Target, a DUF1934 domain-containing protein from Lachnospiraceae: MTKEVLVRIAGLHFDLKENGETDLQEAEDEKIEIVVPGQYFLKNGKHYILYEEIEESGLGVTKNTLKVTGDYRVEMKKSGVLTSYMVFEKGKKYVSSYKTPYGQMQIGTDTKELTIISEEEKIRIFVRYTLEAEDEAVAESRIRIEVVPRECAFPA

Starting minibinder: SRNKELAKRLRKVLEEAKEEIPGYTKEQEEFKEKVNKYLDKLEKDPDDQQKLNNLYEFYYVLEHLVKKLKEEKKQ

Backbone model:
């Protein structure tokens, strides 16, 4: 893996109060995907991926850190106007703080499925989890992340 | 589309938060205005490849907060 990378992120989010399967085909057809440049490094056998998300509305910059440990754990830290720390590990639930302009609230991630495939030139992550707000399930989320070497070129 | 439905839901819950939160601050109003401007921009540019992924978690958490505030008023 090169120090400069591209990070592809796709997310699907479903209500738990309704039939959450009705829109799966439409969501896949629309492909909710972002592609951003990032930085990669390996430290103590763990993969670190740093990337930023910029929202044109003036919400500012969200700084993201992914930490991948073996094939069994992913940590996602988001810093910005919305600040969160999420830990994904199959069959485990983690609780942390979620900071917003509307206050700090407890969120939980109950990881139902986690797949990590780390290759020399590619890291692939799939997570399916239940999002909890104050111990109450509010959504199911599915996230796909792919990290690949960034070709050293500025597009024309 | 999912992004258009999220935008509709997020606008609604932001207004409900303003109605339900005691001592609603200028900072909260400014944040709501910034989010609404972003949503307006997405509505006007259907070819915009930017997505609302970072706002989904916020939406679900804020909706939960508003729901709890409404339940407290019914007591």
């Amino acid at each position: 893996m090169t120090k400069e990378v591209l990070v592809r992120i796709a997310g699907l989010h479903f209500d738990l109060k309704e039939n959450g399967e009705t829109d799966l085909q439409e969501a896949e057809d629309e492909k909710i995907e972002i592609v951003v440049p990032g930085q990669y490094f390996l430290k103590n056998g763990k993969h670190y991926i740093l990337y930023e998300e910029i929202e044109e509305s003036g919400l500012g910059v969200t700084k993201n850190t992914l930490k991948v440990t073996g094939d069994y754990r992913v940590e996602m830290k988001k810093s910005g106007v919305l600040t969160s720390y999420m830990v994904f590990e199959k069959g485990k639930k983690y609780v942390s703080s979620y900071k917003t302009p509307y206050g700090q609230m407890q969120i939980g991630t109950d990881t139902k499925e986690l797949t990590i495939i780390s290759e020399e030139e590619k890291i692939r992550i799939f997570v399916r989890y239940t999002l909890e707000a104050e111990d109450e399930a509010v959504a199911e989320s599915r996230i796909r992340i792919e990290v690949v070497p960034r070709e050293c070129a500025f597009p024309a | 589309s999912r992004n258009k439905e999220l935008a509709k839901r997020l606008r609604k819950v932001l207004e409900e938060a303003k109605e339900e939160i005691p001592g609603y601050t200028k900072e909260q109003e400014e944040f709501k205005e910034k989010v609404n401007k972003y949503l307006d921009k997405l509505e006007k540019d259907p070819d915009d490849q930017q997505k609302l992924n970072n706002l989904y978690e916020f939406y679900y958490v804020l909706e939960h907060l508003v729901k709890k505030l409404k339940e407290e008023k019914k007591q």

All structures and effects came from comparing computed models, and none was measured.

Candidate 1 carried p.Lys51Ile and p.Leu65Lys in the binder's third helix, where Lys51 had grazed target Ile34 and Leu65 had rested on target Met105. The mutations rendered the binder more potent in predicted binding, and it became the current lead. Ile51 only brushed target Glu33, while Lys65 kept the methionine contact. Binder Lys34, Lys37 and Asn53 reached target Leu59, Ser57 and His13, respectively, although binder Asn54 lost its hydrogen bonds. The gain may have reflected a shift in seating.

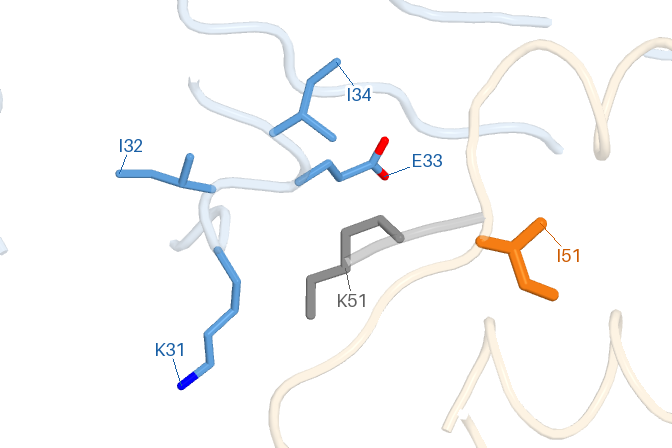
Binder p.Lys51Ile near target Glu33 and Ile34, with the old side chain gray, the new one orange and target residues blue. Here and below, any dashes link polar atoms that lie close in one sampled model; the text goes by what most predictions agree on, which may be fewer bonds.

Candidate 2 carried p.Arg2Leu and p.Asn53Ser. In the current lead, Arg2 of the first helix formed a salt bridge with target Glu26, and Asn53 of the third hydrogen-bonded to target His13. Predicted binding after these mutations remained comparable, and neither was kept. Leu2 scarcely reached target Leu12, and Ser53 had no steady partner, suggesting that both polar contacts were dispensable at this stage.

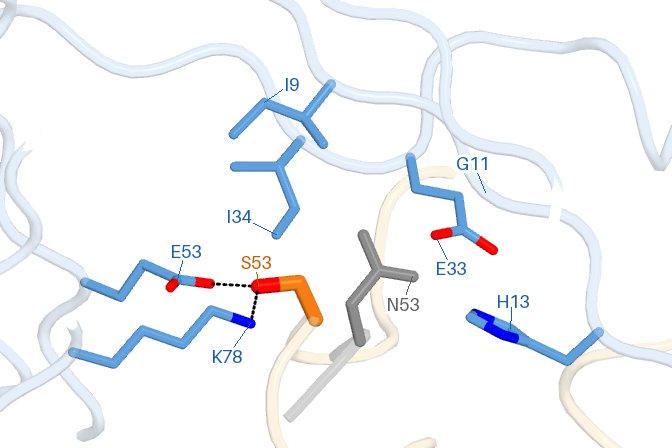
Binder p.Asn53Ser near target His13, Glu33 and Ile34.

Candidate 3 combined p.Ile21Phe, p.Tyr38Trp, p.Asn53Thr and p.Asn54Lys. The original residues, spread over the first loop and the second and third helices, had touched target Tyr102, Glu55, His13 and Leu82, respectively. This variant was no different from the current lead in modelled binding and was set aside. Phe21 stayed on target Tyr102, Trp38 lay against target Ser57 and Leu59, and Lys54 hydrogen-bonded to target Thr62 and the Gly60 backbone. Thr53 made only glancing contact, and binder Tyr24 lost its hydrogen bond to target Tyr102. Gains and losses possibly cancelled.

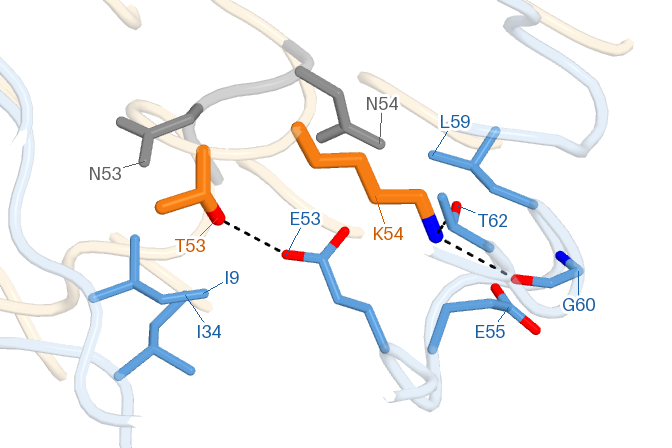
Binder p.Asn54Lys and p.Asn53Thr near target Glu53, Gly60 and Thr62.

Candidate 4 paired p.Asn53Thr with p.Glu57Leu in the third helix. Asn53 had bonded to target His13, while Glu57 had touched target Met86 and hydrogen-bonded to target Tyr129. The pair rendered the binder neither more nor less potent in the prediction, so the current lead stood. Leu57 settled against target Tyr98, Ile107 and Leu131, and this hydrophobic packing perhaps offset the hydrogen bonds lost at both positions.

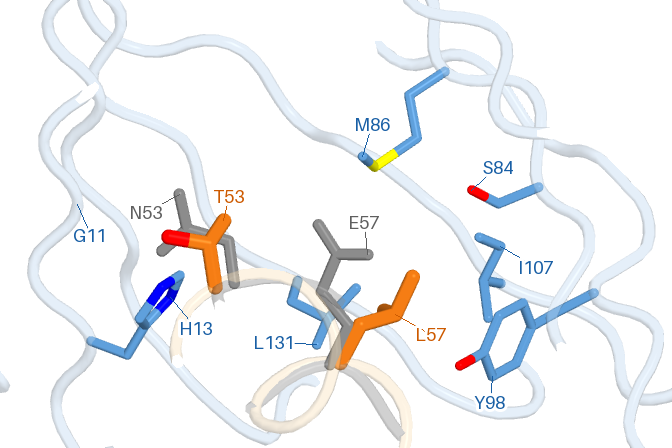
Binder p.Glu57Leu and p.Asn53Thr near target His13, Tyr98, Ile107 and Leu131.

Candidate 5 introduced p.Gln28Ala, p.Ile51Val, p.Glu57Asp and p.His64Asn. Gln28, in the second helix, had bonded to target Pro101 and Tyr102. In the third, Ile51 had brushed target Glu33, Glu57 had met target Met86 and Tyr129, and His64 had lain against target Ala133, Glu134, Glu136 and Val138. Computed binding improved, making this the current lead. Asn64 hydrogen-bonded to the backbone of target Ala133, Val51 reached target Glu55, Ala28 retained a backbone bond to target Tyr102, and Asp57 made only faint contacts. Binder Gln50 also bonded to the backbone of target Ile54. Shorter side chains may have allowed a closer fit, but no mutation could be credited alone.

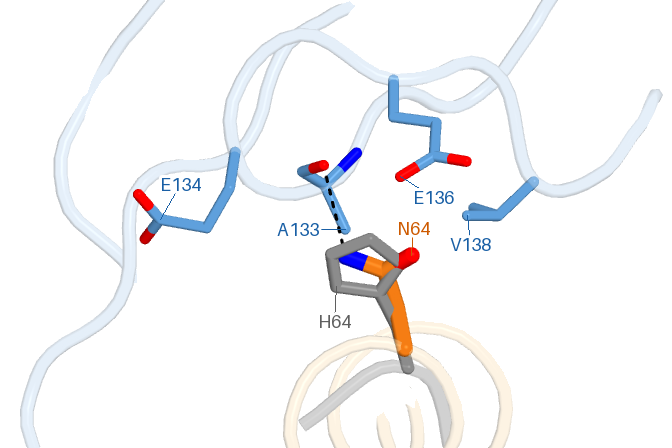
Binder p.His64Asn near target Ala133, Glu136 and Val138.

Candidate 6 carried p.Ser1Ala, p.Asn53Asp, p.Tyr56Phe and p.Leu62Pro. Ser1 had grazed target Glu30, Asn53 and Tyr56 had contacted target His13 and Ile32, and Leu62 had leaned on target Tyr102. The variant was predicted to be a far weaker binder than the current lead and was dropped. It could not be placed reliably on the target. Proline was a plausible cause, since it lacks the backbone amide hydrogen needed within a helix.

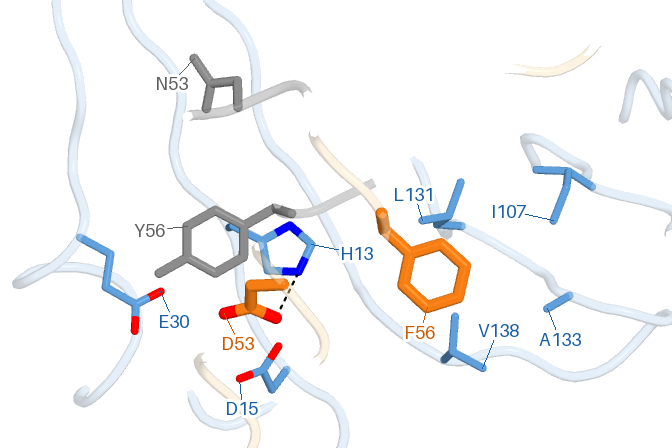
Binder p.Tyr56Phe and p.Asn53Asp with target His13, Asp15 and Glu30.

Candidate 7 paired p.Tyr38Phe with p.Val51Ile. Both old residues had touched target Glu55, and Tyr38 also target Leu59. The mutations rendered the binder more potent in modelled binding, and both passed into the current lead. Phe38 stayed on target Glu55, while Ile51 spanned target Glu55 and Leu59. Binder Val35 also reached target Leu59, and binder Asp57 met target Leu131. Better nonpolar cover of target Leu59 probably outweighed the lost salt bridge between binder Lys41 and target Glu56.

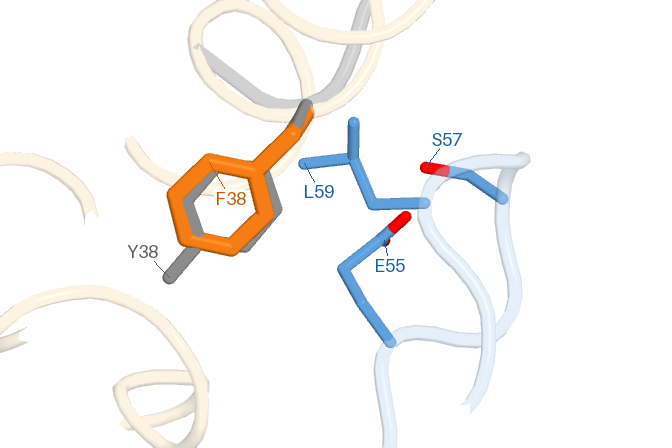
Binder p.Tyr38Phe near target Glu55, Ser57 and Leu59.

Candidate 8 placed p.Lys34Arg and p.Phe38Arg in the second helix, where Lys34 had lain along target Gly58 and Leu59, and Phe38 against target Glu55. Predicted binding deteriorated, and the pair was discarded. Arg34 bonded to the backbone of target Gly58, and Arg38 formed a salt bridge with target Glu55. However, binder positions 34 and 35 lost target Leu59, although binder Leu55 gained it. The new polar links apparently did not repay the disturbed packing.

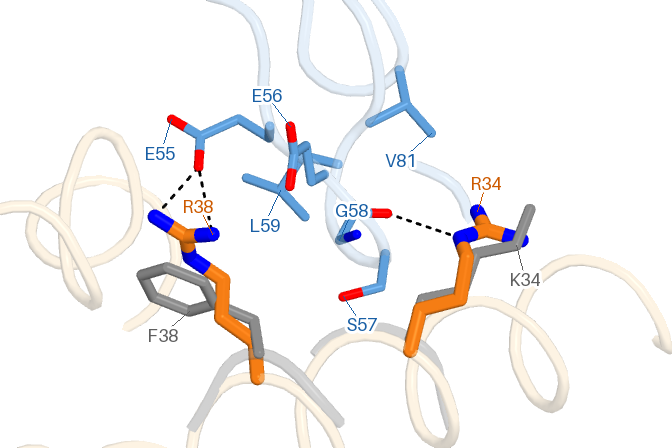
Binder p.Phe38Arg and p.Lys34Arg near target Glu55, Gly58 and Leu59.

Candidate 9 carried p.Val35Phe and p.Gln50Arg. Val35 had touched target Leu59, and Gln50, in the loop before the third helix, had contacted target Ile34 and bonded to the backbone of target Ile54. The variant was a weaker predicted binder than the current lead and was not kept. Phe35 held the leucine contact, but Arg50 exchanged the backbone bond for a salt bridge with target Glu56. Binder Arg2 also lost its packing against target Phe14 and its bond to target Glu30, suggesting that the bulkier residues displaced the binder.

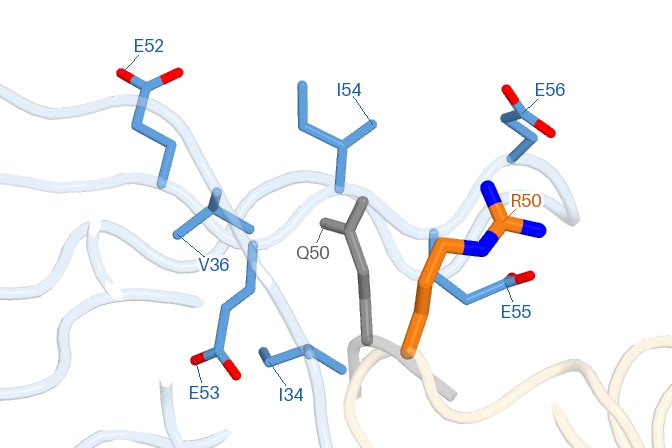
Binder p.Gln50Arg near target Ile34, Ile54 and Glu56.

Candidate 10 combined p.Leu14Ala and p.Phe38Tyr. Leu14, in the first helix, had pressed against target Tyr102, and Phe38 against target Glu55. The mutations rendered the binder less potent in the computed comparison and were rejected. Tyr38 moved to target Ser57. Ala14 hardly reached target Tyr102, which also lost its hydrogen bonds to binder Tyr24 and Ala28. The pocket around that tyrosine had probably loosened, though the reversion at position 38 may have contributed.

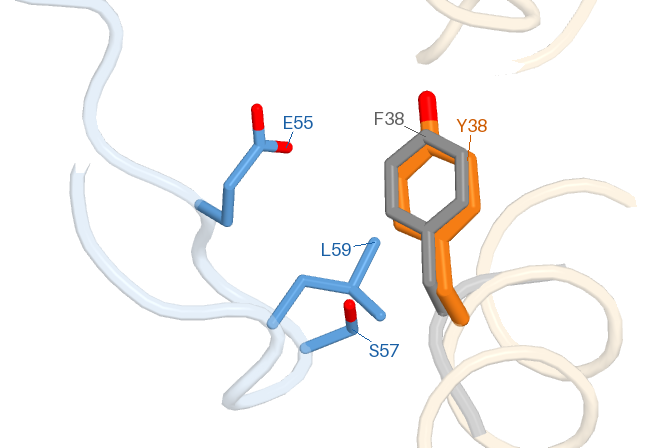
Binder p.Phe38Tyr near target Glu55, Ser57 and Leu59.

Candidate 11 introduced p.Asn3Phe, p.Phe31Arg, p.Lys37Tyr and p.Leu52Trp. Leu52 and, faintly, Asn3 had touched target Ile32, and Lys37 had met target Ser57. Phe31, in the second helix, had sat among target Leu59, Val81, Leu82, Pro101 and Tyr102. Expected binding deteriorated sharply, and the current lead stood. No dependable bound arrangement emerged. Putting a charge into the hydrophobic site of Phe31 was a likely cause, although it was not tested alone.

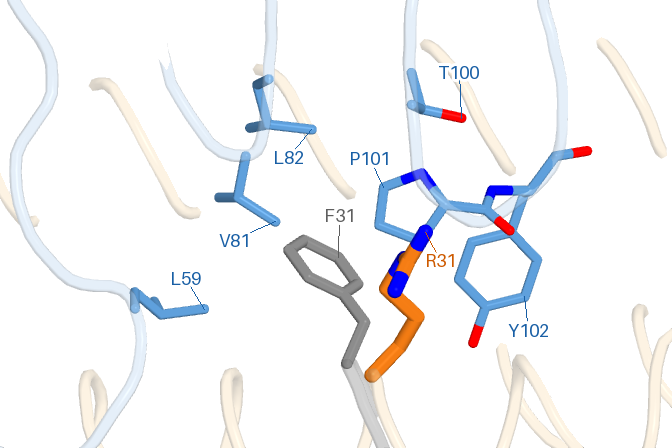
Binder p.Phe31Arg, laid onto the earlier design's pose, with target Leu59, Val81, Leu82 and Tyr102.

Candidate 12 paired p.Arg9Phe with p.Tyr56Thr. Arg9 of the first helix had formed a salt bridge with target Asp15, and Tyr56 of the third had covered target His13 and Ile32. The variant was modelled as a weaker binder than the current lead and was dropped. Phe9 found no stable partner, and Thr56 kept only the histidine. Losing the charge pair, the ring's reach or both could have explained the decline.

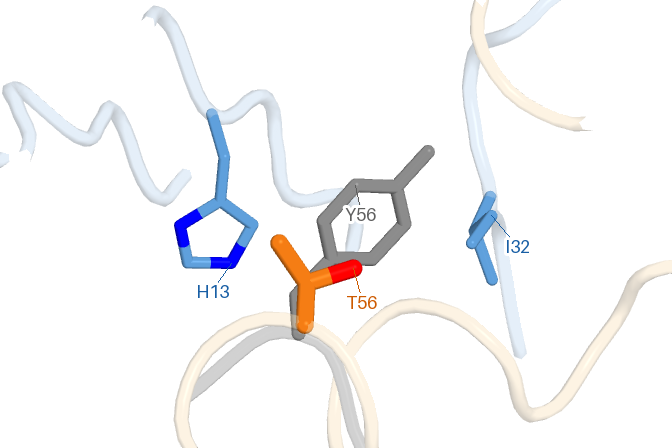
Binder p.Tyr56Thr near target His13 and Ile32.

Candidate 13 carried p.Gln49Asn, p.Gln50Arg, p.Asn53Glu and p.Lys65Leu. The loop glutamines had bonded to the backbone of target Glu33 and Ile54, Asn53 had bonded to target His13, and Lys65 had rested on target Met105. These mutations rendered the binder less potent in predicted binding, and none was retained. Glu53 and Leu65 kept those partners, but Asn49 and Arg50 only skimmed the target, pointing to the loop's lost backbone bonds as a likely cost.

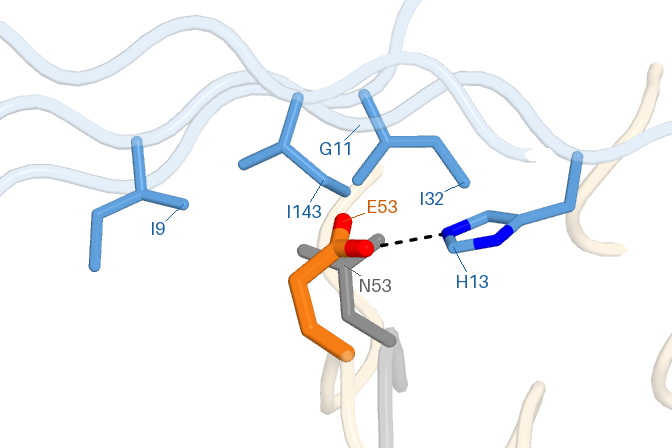
Binder p.Asn53Glu near target His13 and Ile32.

Candidate 14 combined p.Leu14Val, p.Phe38Lys, p.Leu52Tyr and p.Asn64Asp. The old residues had contacted target Tyr102, Glu55, Ile32 and Ala133, respectively. Modelled binding deteriorated greatly, and the set was discarded. Val14 scarcely met target Tyr102, while Lys38 shifted to target Leu59 and Tyr52 to target His13. Asp64, whose side chain cannot donate a hydrogen bond, lost the link to the backbone of target Ala133 and sat close to target Glu136. Charge repulsion may have compounded the poorer packing.

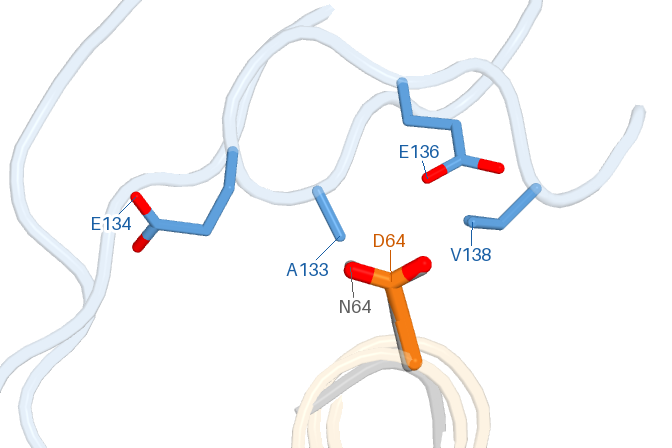
Binder p.Asn64Asp near target Ala133, Glu136 and Val138.

Candidate 15 paired p.Ala28Trp with p.Asn53Tyr. Ala28 had bonded through its backbone to target Tyr102, and Asn53 had bonded to target His13. The variant was computed to be a weaker binder than the current lead and was set aside. Trp28 bonded to the backbone of target Pro101, and Tyr53 lay against target Gly11, His13 and Ile143, but both earlier bonds disappeared. The large rings possibly prevented a close fit.

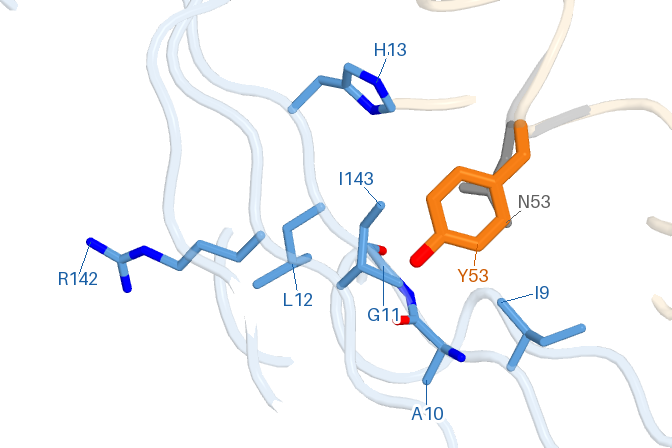
Binder p.Asn53Tyr near target Gly11, His13 and Ile143.

Candidate 16 placed p.Asn54Asp and p.Tyr60Phe in the third helix. Asn54 had hydrogen-bonded to target Glu53 and Lys78, and Tyr60 to both the side chain and backbone of target Asp15. The pair rendered the binder far less potent in the prediction and was rejected. Asp54 gained a salt bridge with target Lys78 but faced the like charge of target Glu53. Phe60 kept its packing against target Asp15, Val138 and Ala139 without the hydrogen bonds. Repulsion and the missing hydroxyl were both plausible causes.

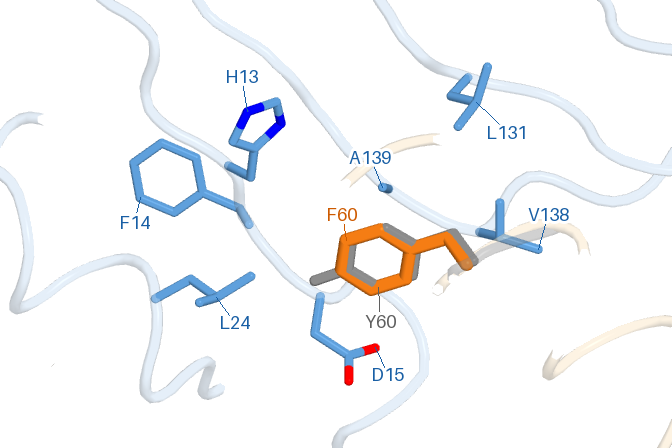
Binder p.Tyr60Phe near target Asp15, Val138 and Ala139.

Candidate 17 introduced p.Ala28Leu, p.Phe38His, p.Lys41Ala and p.Tyr60Met. Ala28 had bonded to target Tyr102 and Tyr60 to target Asp15, while Phe38 and Lys41 had held target Glu55 by packing and a salt bridge. Predicted binding deteriorated steeply, leaving the current lead in place. Leu28 touched target Pro101 and Tyr102, and His38 bonded to target Glu55, but Ala41 lost the salt bridge. Met60, like phenylalanine before it, packed without hydrogen bonding, which again implicated the hydroxyl without isolating it.

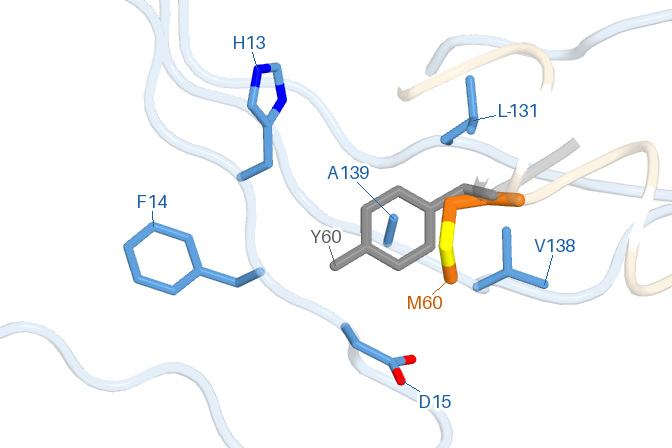
Binder p.Tyr60Met near target Asp15, Val138 and Ala139.

Candidate 18 carried p.Arg2His, p.Arg9His, p.Tyr56Lys and p.Lys68Phe. Arg2 had bonded to target His13 and Glu30, Tyr56 had covered target His13 and Ile32, and Arg9 and Lys68 had formed salt bridges with target Asp15 and Glu136. The variant was a weaker predicted binder than the current lead and was dropped. Lys56 bonded to the backbone of target Glu30, but His2 only grazed target Asp29, and His9 and Phe68 lacked steady partners. Removing positive charges opposite acidic residues probably contributed.

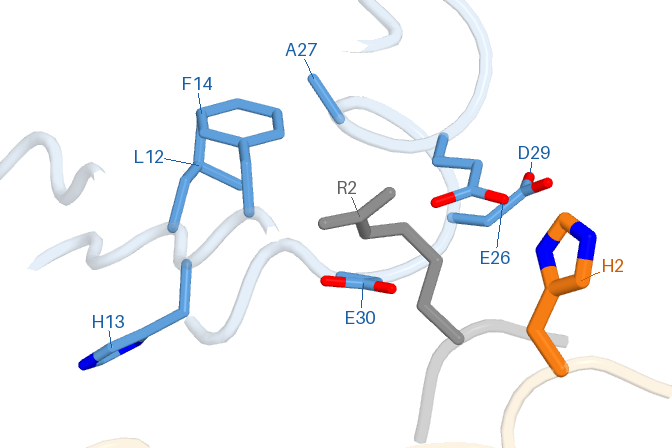
Binder p.Arg2His near target His13, Phe14, Asp29 and Glu30.

Candidate 7 was the best design overall, with a confidently modelled interface and far better predicted binding than the start. It retained p.Gln28Ala, p.Tyr38Phe, p.Lys51Ile, p.Glu57Asp, p.His64Asn and p.Leu65Lys.

Final sequence: SRNKELAKRLRKVLEEAKEEIPGYTKEAEEFKEKVNKFLDKLEKDPDDQQILNNLYDFYYVLENKVKKLKEEKKQ

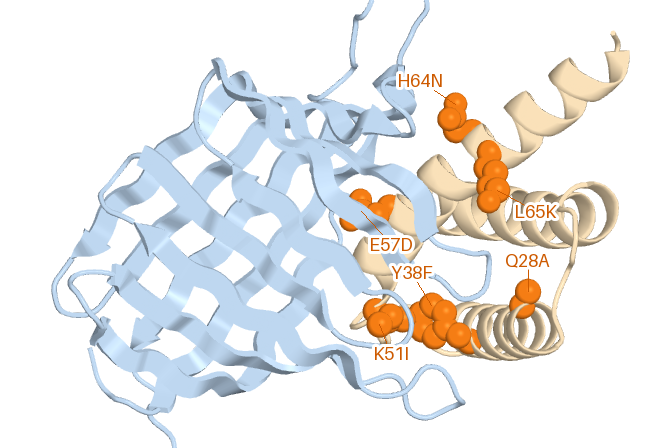
The whole final complex, with the target pale blue, the binder pale orange and side chains that differ from the start as orange spheres.

Because mutations always came in groups, preferences at single positions remained inferences. The predictions favored enclosing target Tyr102 with binder Leu14, Ala17, Ile21, Tyr24, Phe31, Phe58 and Leu62, alongside a small residue at binder position 28. They also favored nonpolar side chains at binder positions 35, 38 and 51 against the target stretch from Glu55 to Leu59. Around this packing, they preferred neutral hydrogen-bonding groups: binder Tyr60 for target Asp15, binder Asn54 for target Glu53 and Lys78, and binder Gln49, Gln50 and Asn64 for the target backbone. Basic residues at binder positions 9 and 68 suited target Asp15 and Glu136.

The predictions disfavored binders with acids at positions 54 or 64, positive charges at 31, 38 or 50, a shortened side chain at 14, no hydroxyl at 60, large rings at both 28 and 53, or proline in the third helix. Variants that gained a salt bridge while giving up established packing or hydrogen bonds repeatedly fared worse in the models.